# Editing a minibinder against a DUF86 protein

The target was a DUF86 domain-containing protein from Acidithiobacillus. Its binding site was mostly helical, with a patch of nonpolar side chains bordered by charged ones.

Target sequence: MIRIPSDVLQRLALILVTLEREDTLLQGVTRRLFDDHSRLDDAWLDSILTTPEGIDRLESFGAKFGRMQDTLMGKALPTYLQAVLEPTGSVIDHLNRAEALGIIEQAQDWMEMRALRNRLVHEYLPGPEVMLASLERAHHFIPVLQATYIELQHRATRIPGWKPELMILTGKE

Starting binder, 76 residues: MMKTREELIQAIKETYAELLSKIKAGTLTDDELHDFQDDYAEFSDEIKALGLKGDDEAQKALNAYRILLVNYIRTN

Folding the sequences together gives this model.
């Protein structure tokens, strides 16, 4: 008979399992979109925009970039703060608290990521220079998303009542 | 718009069955998976709001749903 942990820890564990998958998928599409090129330039962007495969990779990247960002900002941070008995509030409140706790470096970076996500997910194409800059900037944030997920995972293991089996597949003994 | 205990437990079981059906059919999209995860969080909040955290039937239904989500996410 397994004792069920608190509802907040169960929710946090599900979110961390979700982030593990989202990070794996985002890292994969990031490699497929960016790693075959030594320089992010007009020729690279043209190759992306003029082939079905390039367009599919771009759309997949935008979707996965936005998804992991939304999960971190909208679910992981507020649930973690609740689990450590910090006050919750607006998205801005959560980002400021996460910065104060050292989980993220700058709350402003996360507001920039939200704006960038909106451009990429909504297929806004103001011109090749703006798109190229947006993709370069989003690429810069990929390690930031991963580092934040890893930090939350490490901190979660130190929450009183945390049990490793919260994240283990049940029924697979 | 508040659910009764019985309506909440039934909603959890129906949502579980819908999720399971989509998993078995191989038709579950990432957007739908996120919707089912949001539903889990809402069910958890509703159980607390109704004072049902000690209710065995509600907890069994919620836990089965969580396990189905975790198993799917880690294997897909």
């Amino acid at each position: 008979m397994i004792r069920i942990p608190s509802d907040v820890l169960q929710r946090l564990a599900l979110i961390l399992v979700t982030l593990e998958r989202e990070d794996t998928l985002l890292q994969g599409v990031t490699r497929r979109l960016f790693d075959d090129h030594s320089r992010l330039d007009d020729a690279w962007l043209d190759s992306i925009l003029t082939t079905p495969e390039g367009i599919d990779r771009l759309e997949s990247f935008g979707a996965k970039f936005g998804r992991m960002q939304d999960t971190l900002m909208g679910k992981a941070l507020p649930t973690y703060l609740q689990a450590v008995l910090e006050p919750t509030g607006s998205v801005i409140d959560h980002l400021n608290r996460a910065e104060a706790l050292g989980i993220i470096e700058q709350a402003q970076d996360w507001m920039e990521m939200r704006a960038l996500r909106n451009r990429l997910v909504h297929e806004y194409l103001p011109g090749p220079e703006v798109m190229l800059a947006s993709l370069e900037r989003a690429h810069h944030f990929i390690p930031v998303l991963q580092a934040t997920y890893i930090e939350l995972q490490h901190r979660a293991t130190r929450i009183p009542g945390w049990k490793p089996e919260l994240m283990i597949l049940t029924g697979k003994e | 718009m508040m659910k009764t205990r019985e309506e909440l437990i039934q909603a959890i079981k129906e949502t579980y069955a819908e999720l399971l059906s989509k998993i078995k059919a191989g038709t579950l999209t990432d957007d739908e998976l996120h919707d089912f995860q949001d539903d889990y969080a809402e069910f958890s909040d509703e159980i607390k709001a109704l004072g049902l955290k000690g209710d065995d039937e509600a907890q069994k239904a919620l836990n089965a749903y969580r396990i189905l989500l975790v198993n799917y996410i880690r294997t897909n």

The target's Leu14, Val17 and Leu169 formed the nonpolar patch, and its Asp7, Arg11, Glu20, Arg21, Arg67 and Lys75 made up the rim. The binder met this surface mainly with its second and third helices. Each variant was built on the running best, initially the starting design, and compared with it. All structures and effects on binding were computed rather than measured, and may be mistaken.

## The nonpolar patch and its border

The first edit was Arg74 to Lys, in the binder's third helix. The arginine lay against the target's Val17 and Leu169, formed a salt bridge with its Glu20 and hydrogen-bonded to the backbone of its Met167. The variant ranked about the same, so Arg74 stayed. Lysine gave up only the Leu169 contact, which suggested that either long, positive side chain could serve.

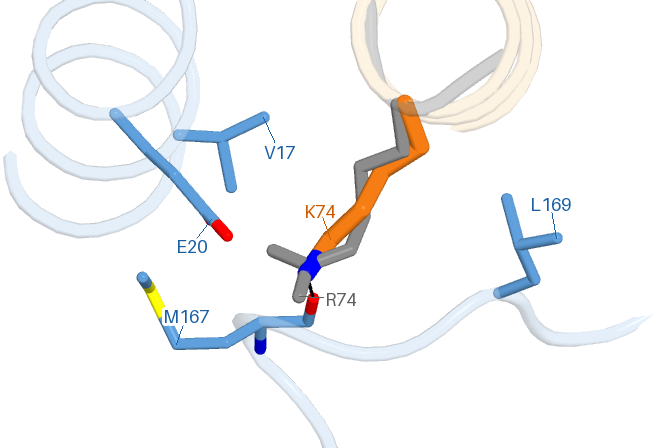
Arg74 to Lys beside target Val17, Glu20, Met167 and Leu169, with the old side chain gray, the new one orange and target residues blue. Dashes in these pictures mark polar contacts in a single prediction; the text goes by what most predictions agree on, which may be fewer bonds.

Two edits in the same helix came together, Leu69 to Ile and Val70 to Met. Leu69 rested on the target's Leu14, while Val70 only grazed its Leu14, Val17 and Leu169. The pair brought a predicted loss and was dropped. Ile69 still met Leu14, and Met70 settled against the residues valine had grazed. The binder's Ile73 also reached target Thr18, but its Arg66 lost a hydrogen bond to the backbone of target Leu166. The extra packing may have come at the expense of fit, though neither edit could be blamed alone.

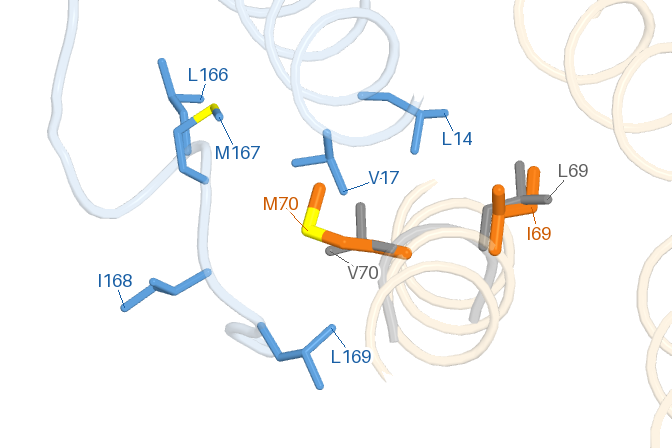
Leu69 to Ile and Val70 to Met, with target Leu14, Val17 and Leu166 through Leu169.

In the binder's second helix, the edit Gln37 to Tyr replaced a side chain that leaned on the target's Thr18 and hydrogen-bonded to it. This variant was predicted to bind far worse and was discarded. It could not be placed reliably on the target, so its contacts were unknown. One possibility was that the rigid ring needed more room than the site offered.

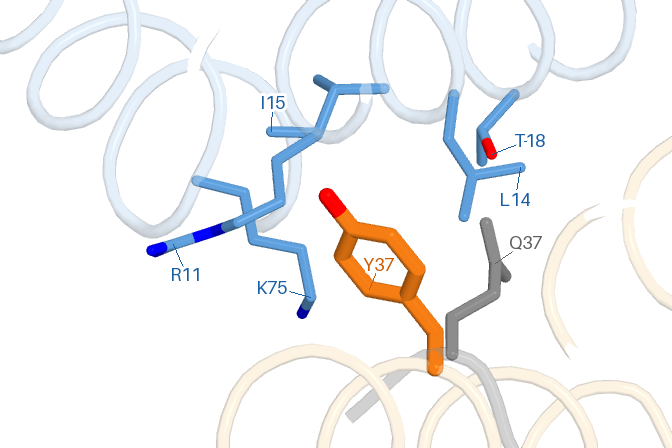
Gln37 to Tyr, with target Arg11, Leu14, Ile15, Thr18 and Lys75.

Next came Leu69 to Ser, at a binder position that rested on the target's Leu14. The predicted loss was large, and leucine stayed. Serine hardly reached Leu14, and a new hydrogen bond between binder His34 and target Lys75 did not compensate. A small polar side chain probably left the nonpolar patch poorly covered.

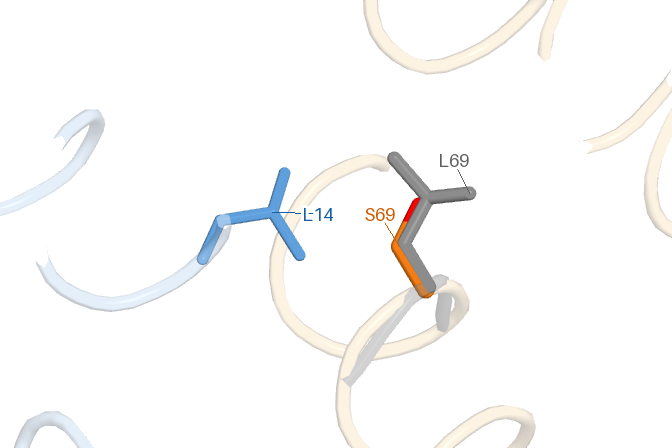
Leu69 to Ser, with target Leu14.

The edit Tyr40 to Leu replaced a second-helix ring that lay across the target's Arg11 and Leu14. It ranked far lower and was not kept. Leu40 merely brushed Leu14, the binder's Leu69 lost its own packing there, and the hydrogen bond from binder Arg66 to target Leu166 disappeared. The broad ring seemed both to cover the target and to help seat the third helix.

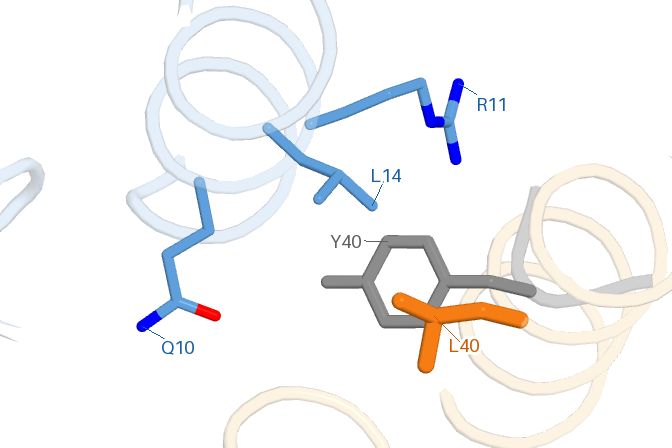
Tyr40 to Leu, with target Gln10, Arg11 and Leu14.

## The polar rim and nearby positions

Asp31 to Glu lengthened a binder side chain that formed a salt bridge with the target's Arg67. Predicted binding was essentially unchanged, and Asp31 remained. Glutamate kept the charge but made no lasting contact, implying that this bridge contributed little. Exposed charge pairs often do, because water competes for both partners.

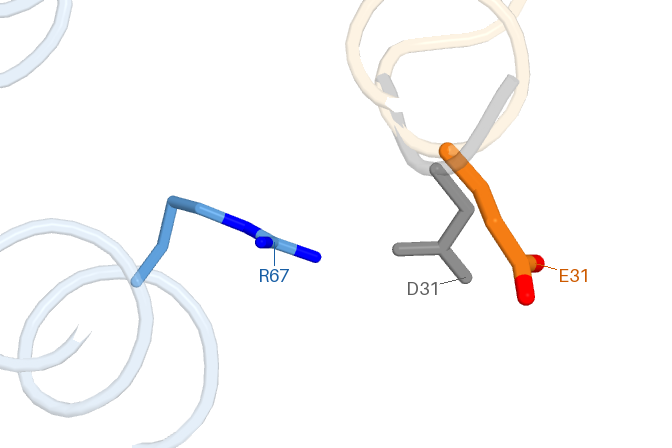
Asp31 to Glu, with target Arg67.

Gln37 to Thr shortened the binder residue that touched and hydrogen-bonded to the target's Thr18. The variant ranked higher and became the running best. Threonine left Thr18 and sat against the target's Leu14 instead. Taken with the tyrosine result, this suggested that a compact side chain suited the position, even at the price of a hydrogen bond.

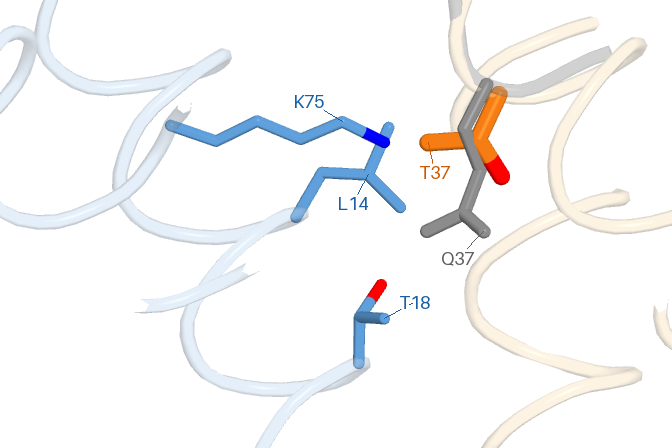
Gln37 to Thr, with target Leu14, Thr18 and Lys75.

The next variant combined Leu20 to Glu with Arg74 to Leu. The binder's Leu20, in the first helix, had no stable target contact, whereas Arg74 engaged the target's Val17, Glu20, Met167 and Leu169. The result was expected to be a weaker binder and was set aside.

Leu74 lay against target Val17, Ile168 and Leu169 but could not make arginine's polar interactions, and the new glutamate stayed off the target. Elsewhere, binder Asn71 hydrogen-bonded to the backbone of target Thr170, and binder Thr75 met target Leu169. Losing the charge at position 74 may have hurt, or replacing a leucine with a charge may have unsettled the binder's fold.

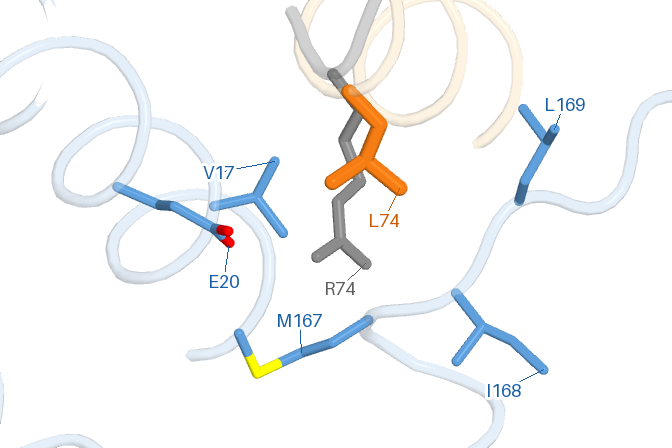
Arg74 to Leu, with target Val17, Glu20, Met167, Ile168 and Leu169.

Leu33 to Asn altered a second-helix residue that only skimmed the target's Arg21. It ranked worse, so leucine was retained. Asparagine skimmed Arg21 too, leaving the result unexplained by contacts. Its weaker tendency to form a helix was a possible cause.

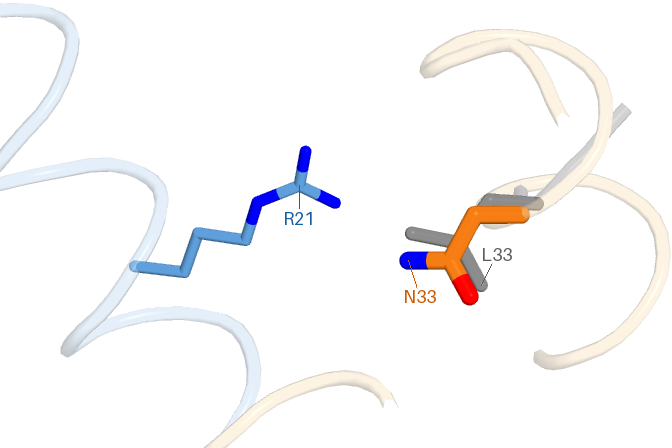
Leu33 to Asn, with target Arg21.

## The surfaces around target Leu14 and Arg67

His34 to Thr was paired with Arg66 to Phe. The binder's His34 touched and hydrogen-bonded to the target's Arg67, while its Arg66 lay along target Gln10 and bonded to the backbone of target Leu166. Together they gave a predicted gain, and both joined Thr37 in the running best.

Phe66 nestled against the target's Gln10, Leu14 and Leu169, while Thr34 made only glancing contact with its Arg67 and Lys75. Binder Asp30 gained a salt bridge to target Arg67, and binder Val70 took over from Asn71 against target Leu169. The binder's Arg74 also traded its hydrogen bond to the backbone of target Met167 for one to that of Leu169. An aromatic ring on the nonpolar patch was a plausible benefit, but so was the rearrangement near Arg67, and neither edit was tested alone.

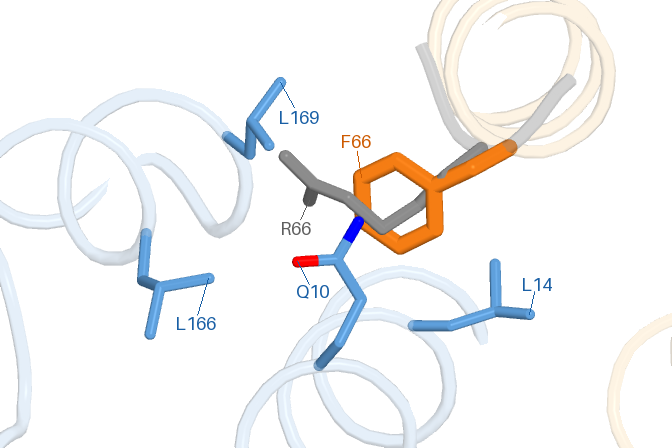
Arg66 to Phe, with target Gln10, Leu14, Leu166 and Leu169.

Thr37 to Ser removed a methyl group from a binder residue that now touched the target's Leu14. The ranking scarcely moved, and Thr37 was kept. Serine had no persistent target contact, so threonine's earlier gain probably owed more to removing the longer glutamine than to touching Leu14.

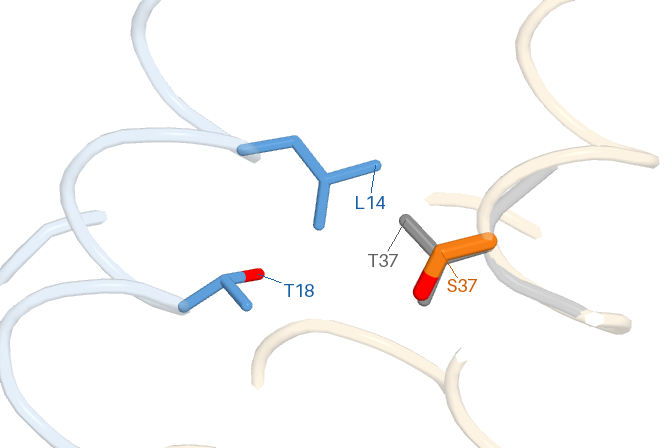
Thr37 to Ser, with target Leu14 and Thr18.

Another variant carried Asp31 to Phe and Phe66 to Met. Asp31 had paired with the target's Arg67, and Phe66 had covered its Gln10, Leu14 and Leu169. A large predicted loss followed, and neither edit was kept. Phe31 only brushed Arg67, while Met66 reached the same residues as the ring it replaced. Because glutamate at position 31 had shed the salt bridge harmlessly, that loss alone was an unlikely explanation. A bulky nonpolar group on the charged rim, a less snug fit at position 66, or both may have been responsible.

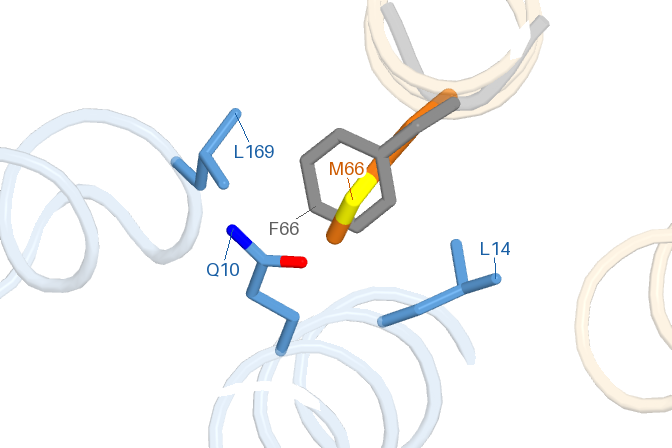
Phe66 to Met, with target Gln10, Leu14 and Leu169.

Asp30 to Tyr and Asp45 to Glu changed opposite ends of the binder's second helix. Asp30 formed salt bridges with the target's Arg21 and Arg67, and Asp45 with its Arg11. The variant ranked far worse and was dropped.

Tyr30 lay against Arg67 and hydrogen-bonded to target Glu22, but offered no charge. Glu45 kept its bridge while coming close to the target's similarly charged Asp7. The binder's Tyr40 gained contact with target Gln10, and the backbone of its Asn76 bonded to target Arg21, which binder Ile73 no longer covered. Lost attraction at one end and added repulsion at the other could each have contributed.

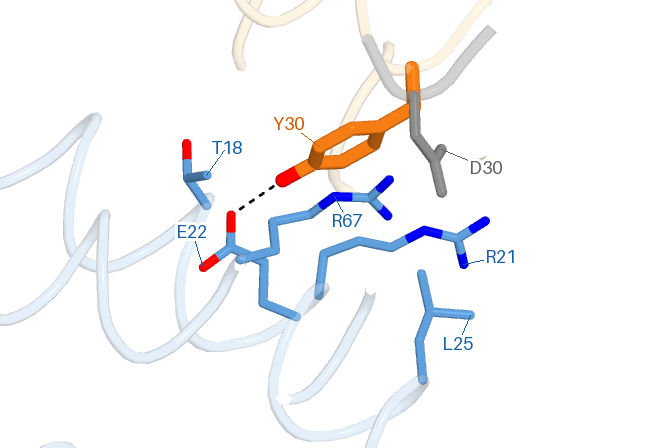
Asp30 to Tyr, with target Thr18, Arg21, Glu22, Leu25 and Arg67.

## The third helix and the scaffold behind the interface

Glu18 to Asp shortened a residue in the binder's first helix that had no regular contact with the target. The variant ranked about level with the running best and was not adopted. Aspartate also stayed clear of the target, as might be expected for a conservative edit outside the interface.

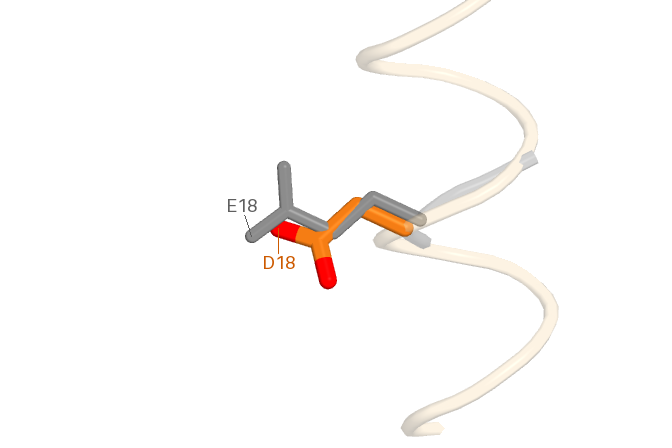
Glu18 to Asp, with no target residue near enough to be drawn.

Leu69 to Met returned to a binder position resting on the target's Leu14. It was predicted to bind worse, so Leu69 stayed. Methionine still touched Leu14, and the contacts alone did not explain the difference. Alongside the serine and isoleucine variants, it suggested that leucine's particular shape mattered as well as its nonpolar character.

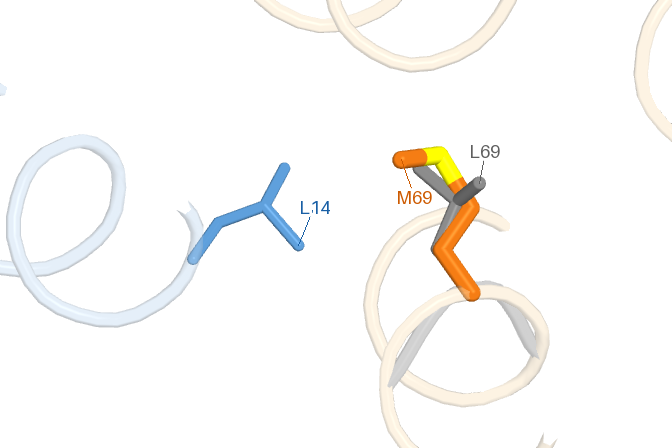
Leu69 to Met, with target Leu14.

Lys22 to Leu removed a charge from the binder's first helix, at a position without lasting target contact. There was no clear predicted gain or loss, and lysine remained. Leucine did not engage the target either, which probably explained the indifference.

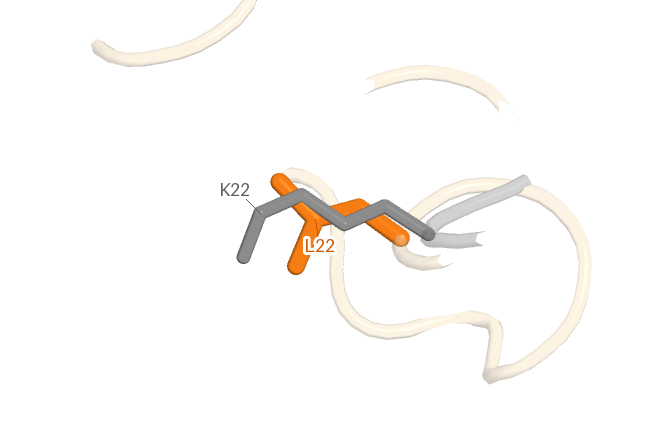
Lys22 to Leu, with no target residue close enough to appear.

Ile67 to Phe, Tyr72 to Trp and Arg74 to Lys were made together in the third helix. In the running best, neither Ile67 nor Tyr72 held a stable target contact. Arg74 touched the target's Val17, paired with its Glu20 and hydrogen-bonded to the backbone of its Leu169 and Thr170. This variant was expected to be a stronger binder, and all three edits were carried forward.

Trp72 lay against target Arg21, Phe67 grazed target Leu169, and binder Tyr40 gained a hydrogen bond to target Gln10. Lys74 kept the Val17 contact and the Leu169 bond but lost those with Glu20 and Thr170. Tryptophan's broad, electron-rich ring suits arginine, and lysine alone had been neutral in the starting design, so Trp72 was a plausible contributor, although its effect was never isolated.

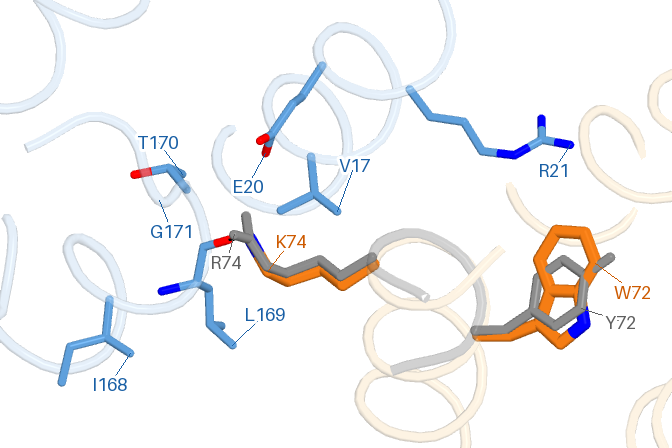
Arg74 to Lys and Tyr72 to Trp, with target Val17, Glu20, Arg21 and Ile168 through Gly171.

## The interface as a whole

That last variant was the best overall. It ranked far higher than the start, and its interface was predicted with confidence. It carried Gln37 to Thr, His34 to Thr, Arg66 to Phe, Ile67 to Phe, Tyr72 to Trp and Arg74 to Lys.

Final sequence: MMKTREELIQAIKETYAELLSKIKAGTLTDDELTDFTDDYAEFSDEIKALGLKGDDEAQKALNAYFFLLVNWIKTN

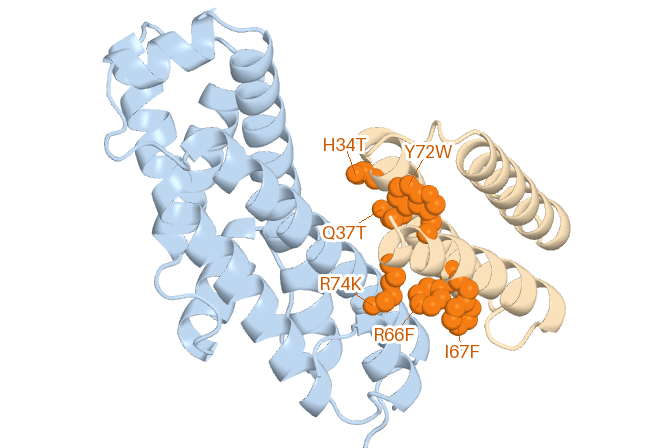
The final complex, with the target pale blue, the binder pale orange and the side chains that differ from the start as orange spheres.

The predictions favored a binder that closely covered the target's Leu14, with a tyrosine ring at position 40, leucine at 69 and a small residue such as threonine or serine at 37. Phenylalanine at 66 extended that cover to target Leu169, while Trp72, Ile73 and a long, positive side chain at 74 covered the area around target Val17 and Arg21. Support for Thr34, Phe66, Phe67 and Trp72 came only from combined edits. At the rim, the favored design kept aspartates at 30, 31, 38 and 45 facing the target's positive residues, and Lys53 facing its Asp7, although the bridge from position 31 appeared dispensable.

The predictions argued against a bulky ring at binder position 37, leucine in place of Tyr40, and the replacements tried for Leu33 and Leu69. Less directly, they warned against exchanging rim aspartates for aromatic rings or bringing a negative charge near target Asp7. They favored matching shape and charge over simply adding contacts.